Client: How does this nanobody sit on its target, a UPF0033 domain-containing protein from Rhodospirillales?

Target: MTEQNNYSLDITADVCPMTFVRAKLLIEKMSPGQLAEIRLKGMEPLINVPRSLAELGHEIVSIQAEDGAATDGPHRLVVRKK

Starting nanobody: DVQLQASGGGSVQAGGSLRLSCVASQNLSINAVLGWYRQVPGSQRERVALITEFLTLYAGSVEGRFTISRDNAKNSIYLQMNNLKPEDSAVYYCRAELDRDYWGQGTQVTVSS

This is the structural model for those sequences.
């Protein structure tokens, strides 16, 4: 796993609250200014994970649905640690 | 503390359009989770569309036909409903999740075949 400039995590198989817990633990390993790409799906994670990371003070850079995915299907979230 | 006033419901033939509006009594913070739900008597209230600071989400049954939006200057959220089907008939409720959940009083949508 390349962790210096490429933090990534796939939580599409997780359910709340583990989705946010795993995302938070990933970001805690990072230095300020670094980016993480988190793959997630489901209505609750899609609402809660970006909101909770923003409440912790991190920057939500983008959230994009994967091509062909249902509205609550896989998305890629890019977050910057602050 | 927040009052939500829903409007825009009515009767329309299948294939038609309606636009629902929900006006809040005070400013809705950008980090609020806002949405529209619907309910047919005897059934559970169903999520239709949500809008957050970062994205919009739709129930699969309305994807591509409904659009949720917000106008922060007017403290309002909207639901544009196109290509309506009889299955879309319900009371539609707006919701704002802030410090607690706030619900509008509902507006009836009736789609006749």
């Amino acid at each position: 796993m390349t962790e210096q400039n490429n933090y990534s995590l796939d939580i599409t198989a997780d359910v709340c609250p583990m989705t946010f817990v795993r995302a938070k633990l990933l970001i805690e390993k990072m230095s300020p200014g670094q980016l993480a790409e988190i793959r997630l799906k489901g209505m609750e994670p899609l609402i809660n994970v970006p909101r909770s990371l923003a409440e912790l003070g991190h920057e939500i850079v983008s959230i994009q649905a994967e091509d062909g995915a249902a509205t609550d299907g896989p998305h890629r979230l890019v977050v910057r640690k602050k | 503390d927040v009052q939500l006033q829903a409007s825009g419901g009515g009767s329309v033939q299948a294939g038609g359009s309606l636009r629902l509006s929900c006006v809040a009594s005070q400013n809705l913070s950008i980090n609020a989770v806002l949405g529209w739900y619907r309910q047919v008597p005897g059934s559970q209230r169903e999520r239709v569309a949500l809008i957050t600071e970062f994205l919009t989400l739709y129930a699969g049954s309305v994807e591509g036909r409904f659009t949720i939006s917000r106008d922060n200057a007017k403290n309002s959220i909207y639901l544009q409903m196109n290509n309506l089907k009889p299955e879309d008939s319900a009371v539609y409720y707006c919701r704002a999740e802030l410090d607690r959940d706030y619900w509008g009083q509902g507006t009836q949508v009736t789609v006749s075949s």

Consultant: The structures and binding effects here all come from computation, not laboratory measurement. Numbering is sequential along each chain, not an antibody scheme. The nanobody's CDR2 loop lies across a largely nonpolar patch formed by the target's helical Met43, Leu46, Ile47, Pro50 and Ala54 and its strand residues Ile60 and Ile63. From CDR1, Val33 meets target Ile47 and Arg51, while CDR3's Glu97 forms a salt bridge with that arginine. Binder Tyr58 and Glu63 reach the target's loop residue Thr71.

Client: The first round swaps Thr52 to His and Leu57 to Met in CDR2. Both original residues touch target Ile47, and the leucine also covers Met43 and Leu46. Does this variant hold on more tightly?

Consultant: Seemingly not; its predicted grip loosens sharply, with no reliable placement on the target. A bulky ring or a more flexible chain could spoil the fit around Ile47, but neither is isolated.

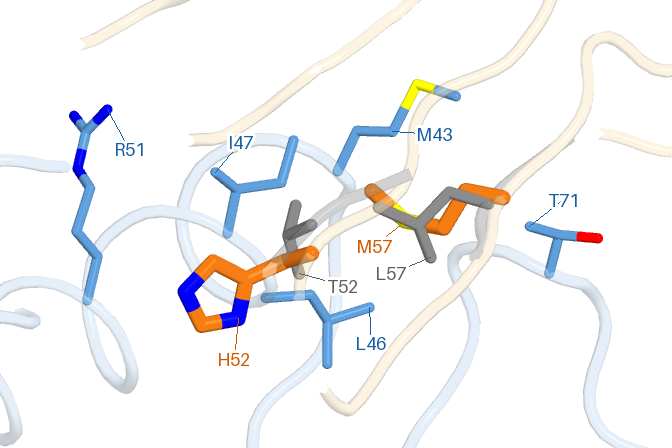
Thr52 to His and Leu57 to Met near target Met43, Leu46, Ile47 and Arg51, with old side chains gray, new ones orange and target residues blue. These views use one predicted model apiece and draw its polar contacts as dashes; the text counts only contacts that most of the models share.

Client: Does binding survive Glu97 to Pro, at the salt bridge with target Arg51?

Consultant: No, it is predicted to weaken greatly, and no dependable complex emerges. Proline removes the charge and a backbone hydrogen-bond donor, so it may also distort the base of CDR3.

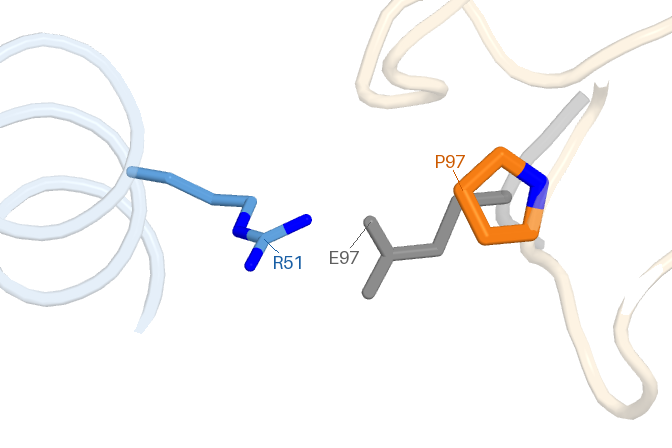
Glu97 to Pro, overlaid on the earlier pose beside target Arg51.

Client: Would you be able to tell me whether Tyr58 to Phe with Glu97 to Asp damages the interface? CDR2's Tyr58 hydrogen-bonds to target Thr71 through its backbone, and Glu97 pairs with Arg51.

Consultant: No, predicted binding holds about level, so the starting design stays the running best. Phe58 keeps the backbone bond, which needs no hydroxyl. Asp97 keeps the salt bridge and adds a backbone hydrogen bond with Arg51, although binder Leu55 leaves target Leu46.

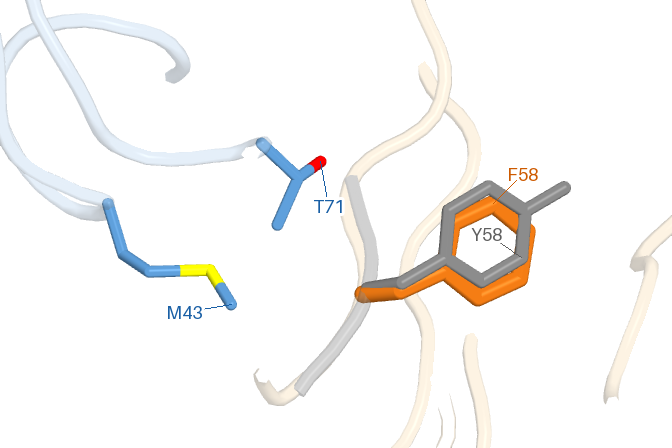
Tyr58 to Phe near target Met43 and Thr71.

Client: CDR2's Phe54 rests on target Pro50, Ala54, Ile60 and Ile63. Does Phe54 to Arg tighten the hold?

Consultant: Seemingly not; the modelled grip is far looser, and the nanobody finds no convincing position. This nonpolar surface probably cannot compensate for burying a charge, especially near the target's positive Arg51.

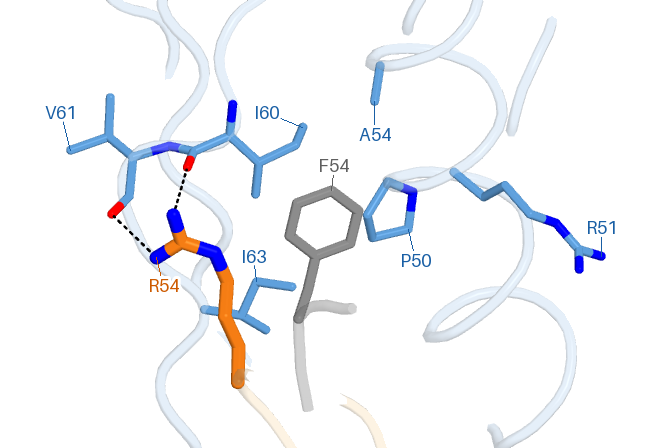
Phe54 to Arg among target Pro50, Arg51, Ala54, Ile60 and Ile63.

Client: Does binding survive Phe54 to Tyr on that same patch, together with Ile30 to Thr at a CDR1 position without steady target contact?

Consultant: Yes, essentially intact in the prediction, though the running best is unchanged. Thr30 makes no lasting contact either. Tyr54 loses target Ala54 but still covers Pro50, Ile60 and Ile63, so the ring probably does much the same job.

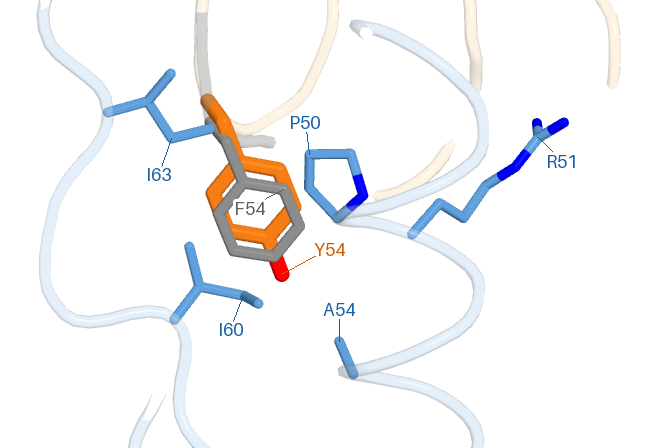
Phe54 to Tyr beside target Pro50, Ala54, Ile60 and Ile63.

Client: Next door, Leu55 touches target Leu46 and Ile63. Does Leu55 to Tyr damage the interface?

Consultant: Yes, predicted binding suffers badly, leaving no trustworthy pose. A long, rigid aromatic side chain may not fit between the target's helix and strand.

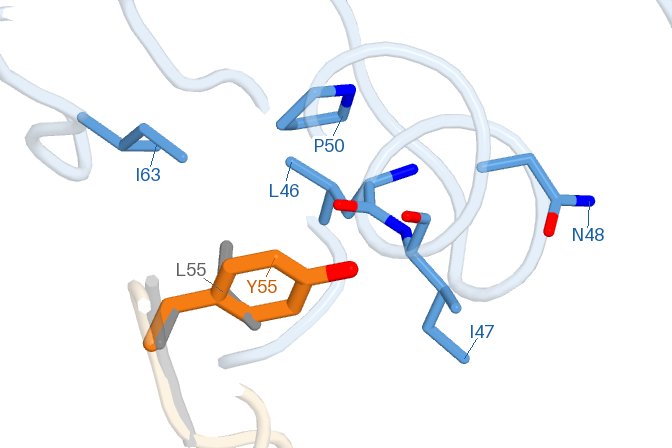
Leu55 to Tyr, overlaid on the earlier pose near target Leu46, Ile47, Pro50 and Ile63.

Client: Does Val33 to Thr with Phe54 to Val grip more tightly? Val33 meets target Ile47 and Arg51, while Phe54 spans the patch from Pro50 to Ile63.

Consultant: Seemingly not; the computed grip is much weaker and the placement uncertain. Threonine brings a hydroxyl to a greasy contact, and valine covers less than a ring. Either could be responsible.

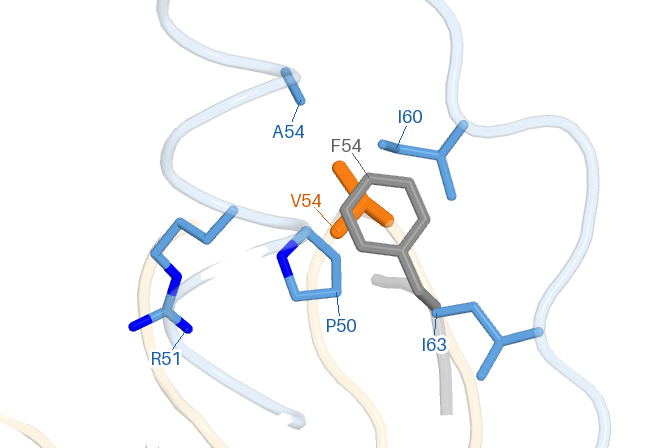
Phe54 to Val near target Pro50, Ala54, Ile60 and Ile63.

Client: Does binding survive Leu55 to Ile, at the contact with target Leu46 and Ile63?

Consultant: Yes, and it is predicted to improve, making this the running best. Ile55 keeps only Leu46. Binder Phe54 leaves target Ile63 and the Glu97 salt bridge disappears, but target Arg51 gains packing from Thr52 and Phe54 and a backbone hydrogen bond with CDR1's Asn31. Isoleucine's earlier branching may reseat the loop around that arginine.

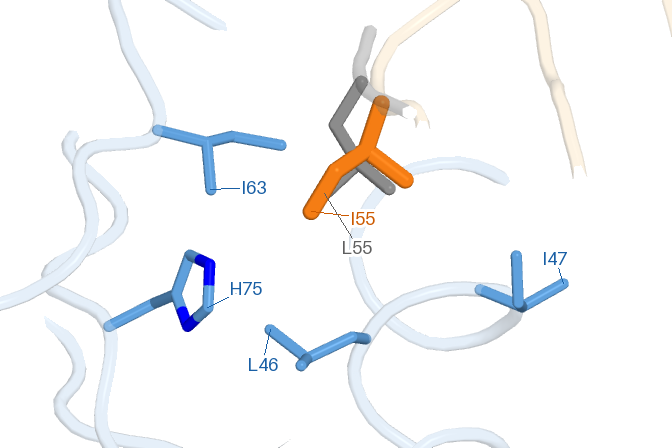
Leu55 to Ile near target Leu46, Ile47, Ile63 and His75.

Client: Leu57 still covers target Met43, Leu46 and Ile47. Does Leu57 to Asp harm the interface?

Consultant: Yes, binding likely suffers severely, and the modelled complex becomes unreliable. Aspartate is shorter and charged, and those three nonpolar side chains offer little to replace the water it would shed.

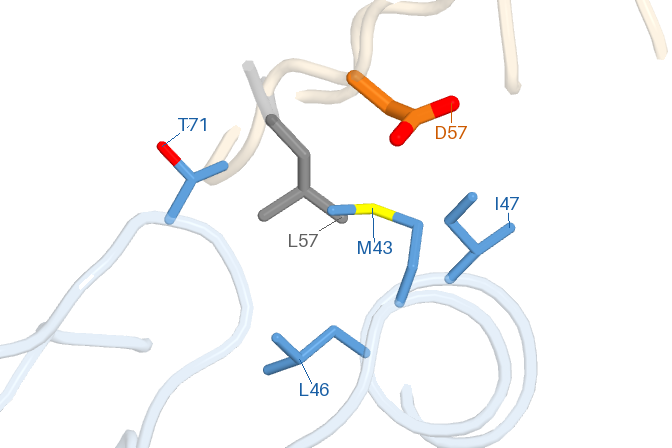
Leu57 to Asp facing target Met43, Leu46 and Ile47.

Client: Phe54 now lies on target Pro50, Arg51, Ala54 and Ile60, while its CDR2 neighbour Thr56 only grazes Thr71. Does Phe54 to Pro with Thr56 to Ser hold on more tightly?

Consultant: Seemingly not; predicted binding falls steeply, with no clear docking position. I suspect proline, which removes the aromatic surface and constrains the turn, but serine's part cannot be separated.

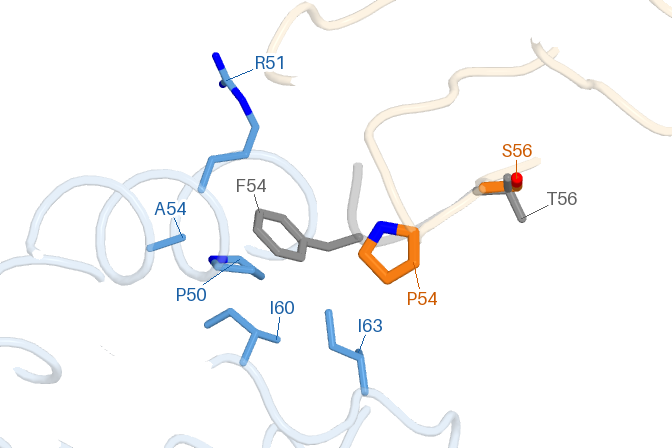
Phe54 to Pro and Thr56 to Ser, overlaid on the earlier pose near target Pro50, Arg51, Ala54 and Ile60.

Client: Does binding survive Phe54 to Tyr with Leu57 to Met, over the target's Pro50 and Met43 patches respectively?

Consultant: No, it weakens greatly in the prediction. Both new residues keep the old partners, and binder Leu50 gains target Met43, while Val33 and Thr52 lose Arg51. Those shifts hardly explain so large a drop. Tyrosine was tolerated earlier, which casts suspicion on methionine, but the background differs.

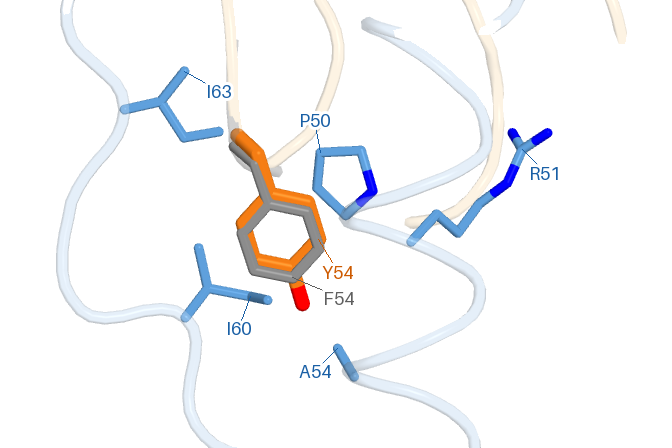
Phe54 to Tyr beside target Pro50, Arg51, Ala54 and Ile60.

Client: In CDR2, Leu50 touches target Ile47 and Thr56 brushes Thr71. Does Leu50 to Pro with Thr56 to Gly damage the interface?

Consultant: No, it likely benefits predicted binding, and both swaps join Ile55 in the running best. Binder Pro50 contacts target Met43 as well as Ile47, while framework Arg47 leaves Met43. Gly56 still just brushes Thr71, whose backbone gains a hydrogen bond from binder Glu63. A compact proline and a flexible glycine may let CDR2 settle better, though the credit cannot be divided here.

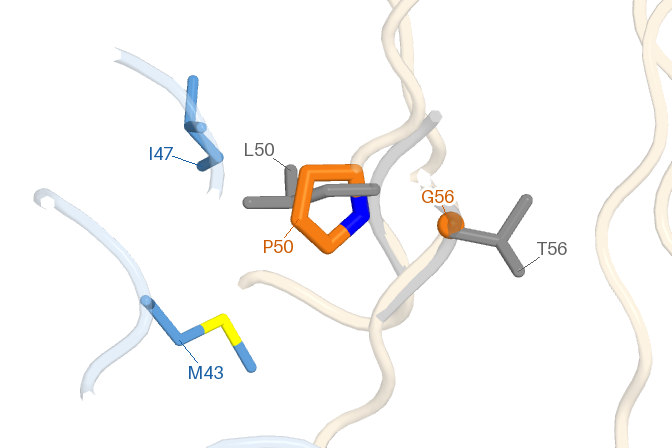
Leu50 to Pro and Thr56 to Gly, with target Met43 and Ile47.

Client: CDR1's Ala32 has no steady target contact, and CDR2's Ala59 only skims Met43. Does Ala32 to Phe with Ala59 to Ile tighten the grip?

Consultant: Seemingly not; the expected grip loosens drastically, and no credible pose remains. Both swaps add bulk, which might crowd the nanobody's own loops or the interface edge.

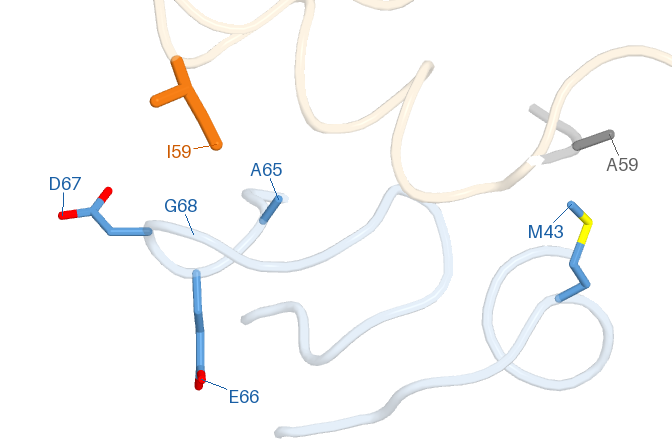
Ala59 to Ile, overlaid on the earlier pose near target Met43 and Ala65 through Gly68.

Client: Does binding survive Ile30 to His with Tyr58 to Ser? Ile30 has no regular partner, while Tyr58 now packs against target Thr71 besides making its backbone bond.

Consultant: No, predicted binding is far weaker, without a settled pose. Serine could still make a backbone bond, so the missing ring may matter, whether for packing or loop support. Histidine may also contribute.

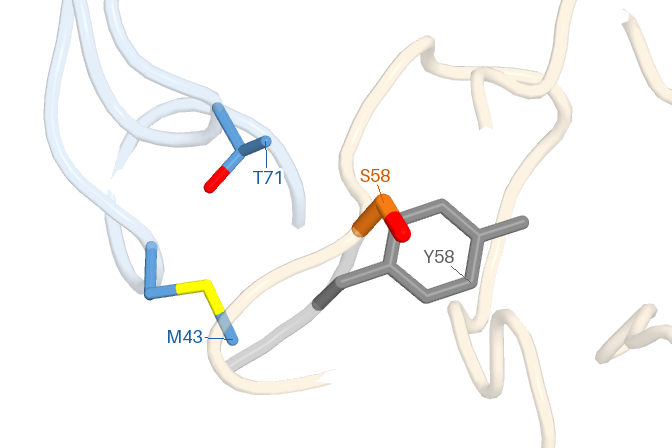
Tyr58 to Ser near target Met43 and Thr71.

Client: CDR1's Ser29 makes no steady contact with the target. Does Ser29 to Pro damage the interface?

Consultant: No, predicted binding improves, and Pro29 enters the running best. It makes no steady contact either, so contacts do not explain the gain. It may stiffen CDR1 in a useful shape.

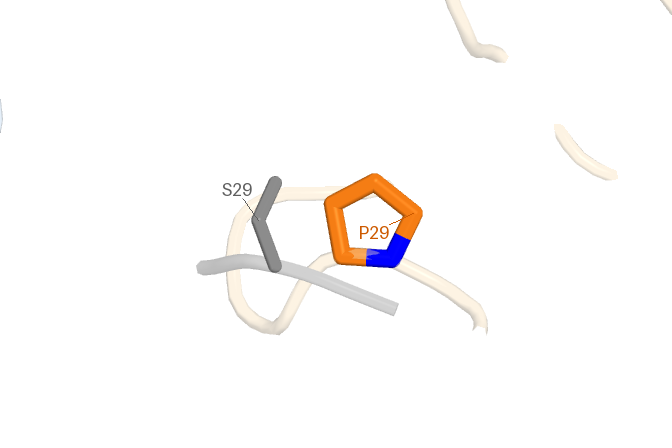
Ser29 to Pro, with no target residue close enough to draw.

Client: Thr52 sits against target Ile47 and Arg51. Does Thr52 to Trp hold on more tightly?

Consultant: Seemingly not; the computed grip is far poorer, with no believable placement. Tryptophan probably overfills the space against the helix, consistent with the earlier loss involving histidine here.

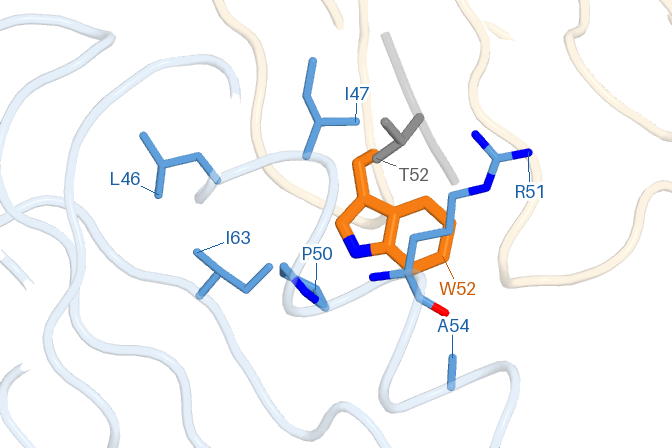
Thr52 to Trp near target Leu46, Ile47, Pro50 and Arg51.

Client: Binder Pro50 touches target Met43 and Ile47. Does binding survive Pro50 to Leu, restoring the original residue?

Consultant: No, it is predicted to weaken markedly. Leu50 misses Met43 and scarcely reaches Ile47, and target Arg51 loses its Asn31 backbone bond and Thr52 packing. This isolates proline's value, at least alongside Gly56 and Pro29, and suggests it helps seat the neighbouring contacts.

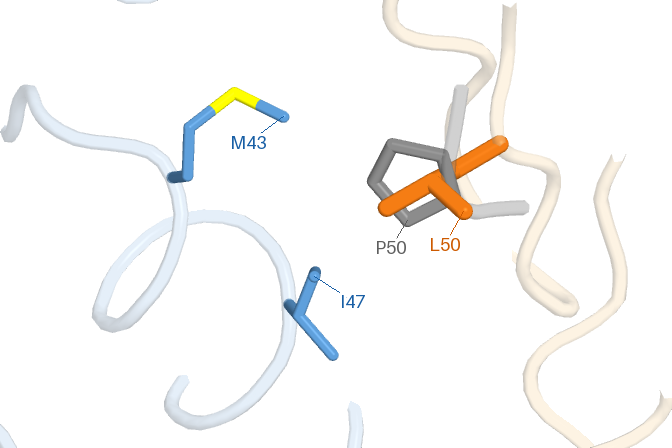
Pro50 to Leu beside target Met43 and Ile47.

Client: Which design is best overall?

Consultant: The one carrying Ser29 to Pro, Leu50 to Pro, Leu55 to Ile and Thr56 to Gly. Its predicted binding is far better than the starting design's, and its interface is modelled with confidence.

Final nanobody: DVQLQASGGGSVQAGGSLRLSCVASQNLPINAVLGWYRQVPGSQRERVAPITEFIGLYAGSVEGRFTISRDNAKNSIYLQMNNLKPEDSAVYYCRAELDRDYWGQGTQVTVSS

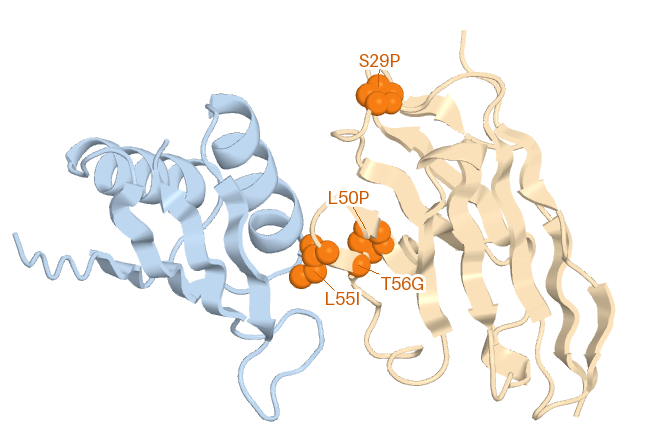
The whole final complex, with the target pale blue, the binder pale orange and side chains that differ from the start as orange spheres.

Client: So what does this target want from a binder?

Consultant: The predictions favor a closely fitted, mostly nonpolar CDR2. That means an aromatic ring at binder position 54 over target Pro50, Arg51, Ala54, Ile60 and Ile63, isoleucine at 55 against Leu46, and leucine at 57 on Met43 and Leu46. They favor compact residues around target Ile47: binder Val33, Pro50 and Thr52. Glycine suits 56 in this setting, and proline at 29 seems to help indirectly.

Polar contacts line the rim of the final model. Binder Asn31 hydrogen-bonds to target Arg51 and Glu55, binder Arg47 pairs with target Glu44 and again touches Met43, and binder Tyr58 and Glu63 hold target Thr71. The Glu97 salt bridge appears dispensable.

The predictions argue against charge at 54 or 57, large rings at 52 or 55, and proline at 97. Less certainly, because those swaps came in pairs, they discourage methionine at 57, extra bulk at 32 or 59, and losing the aromatic ring at 54 or 58.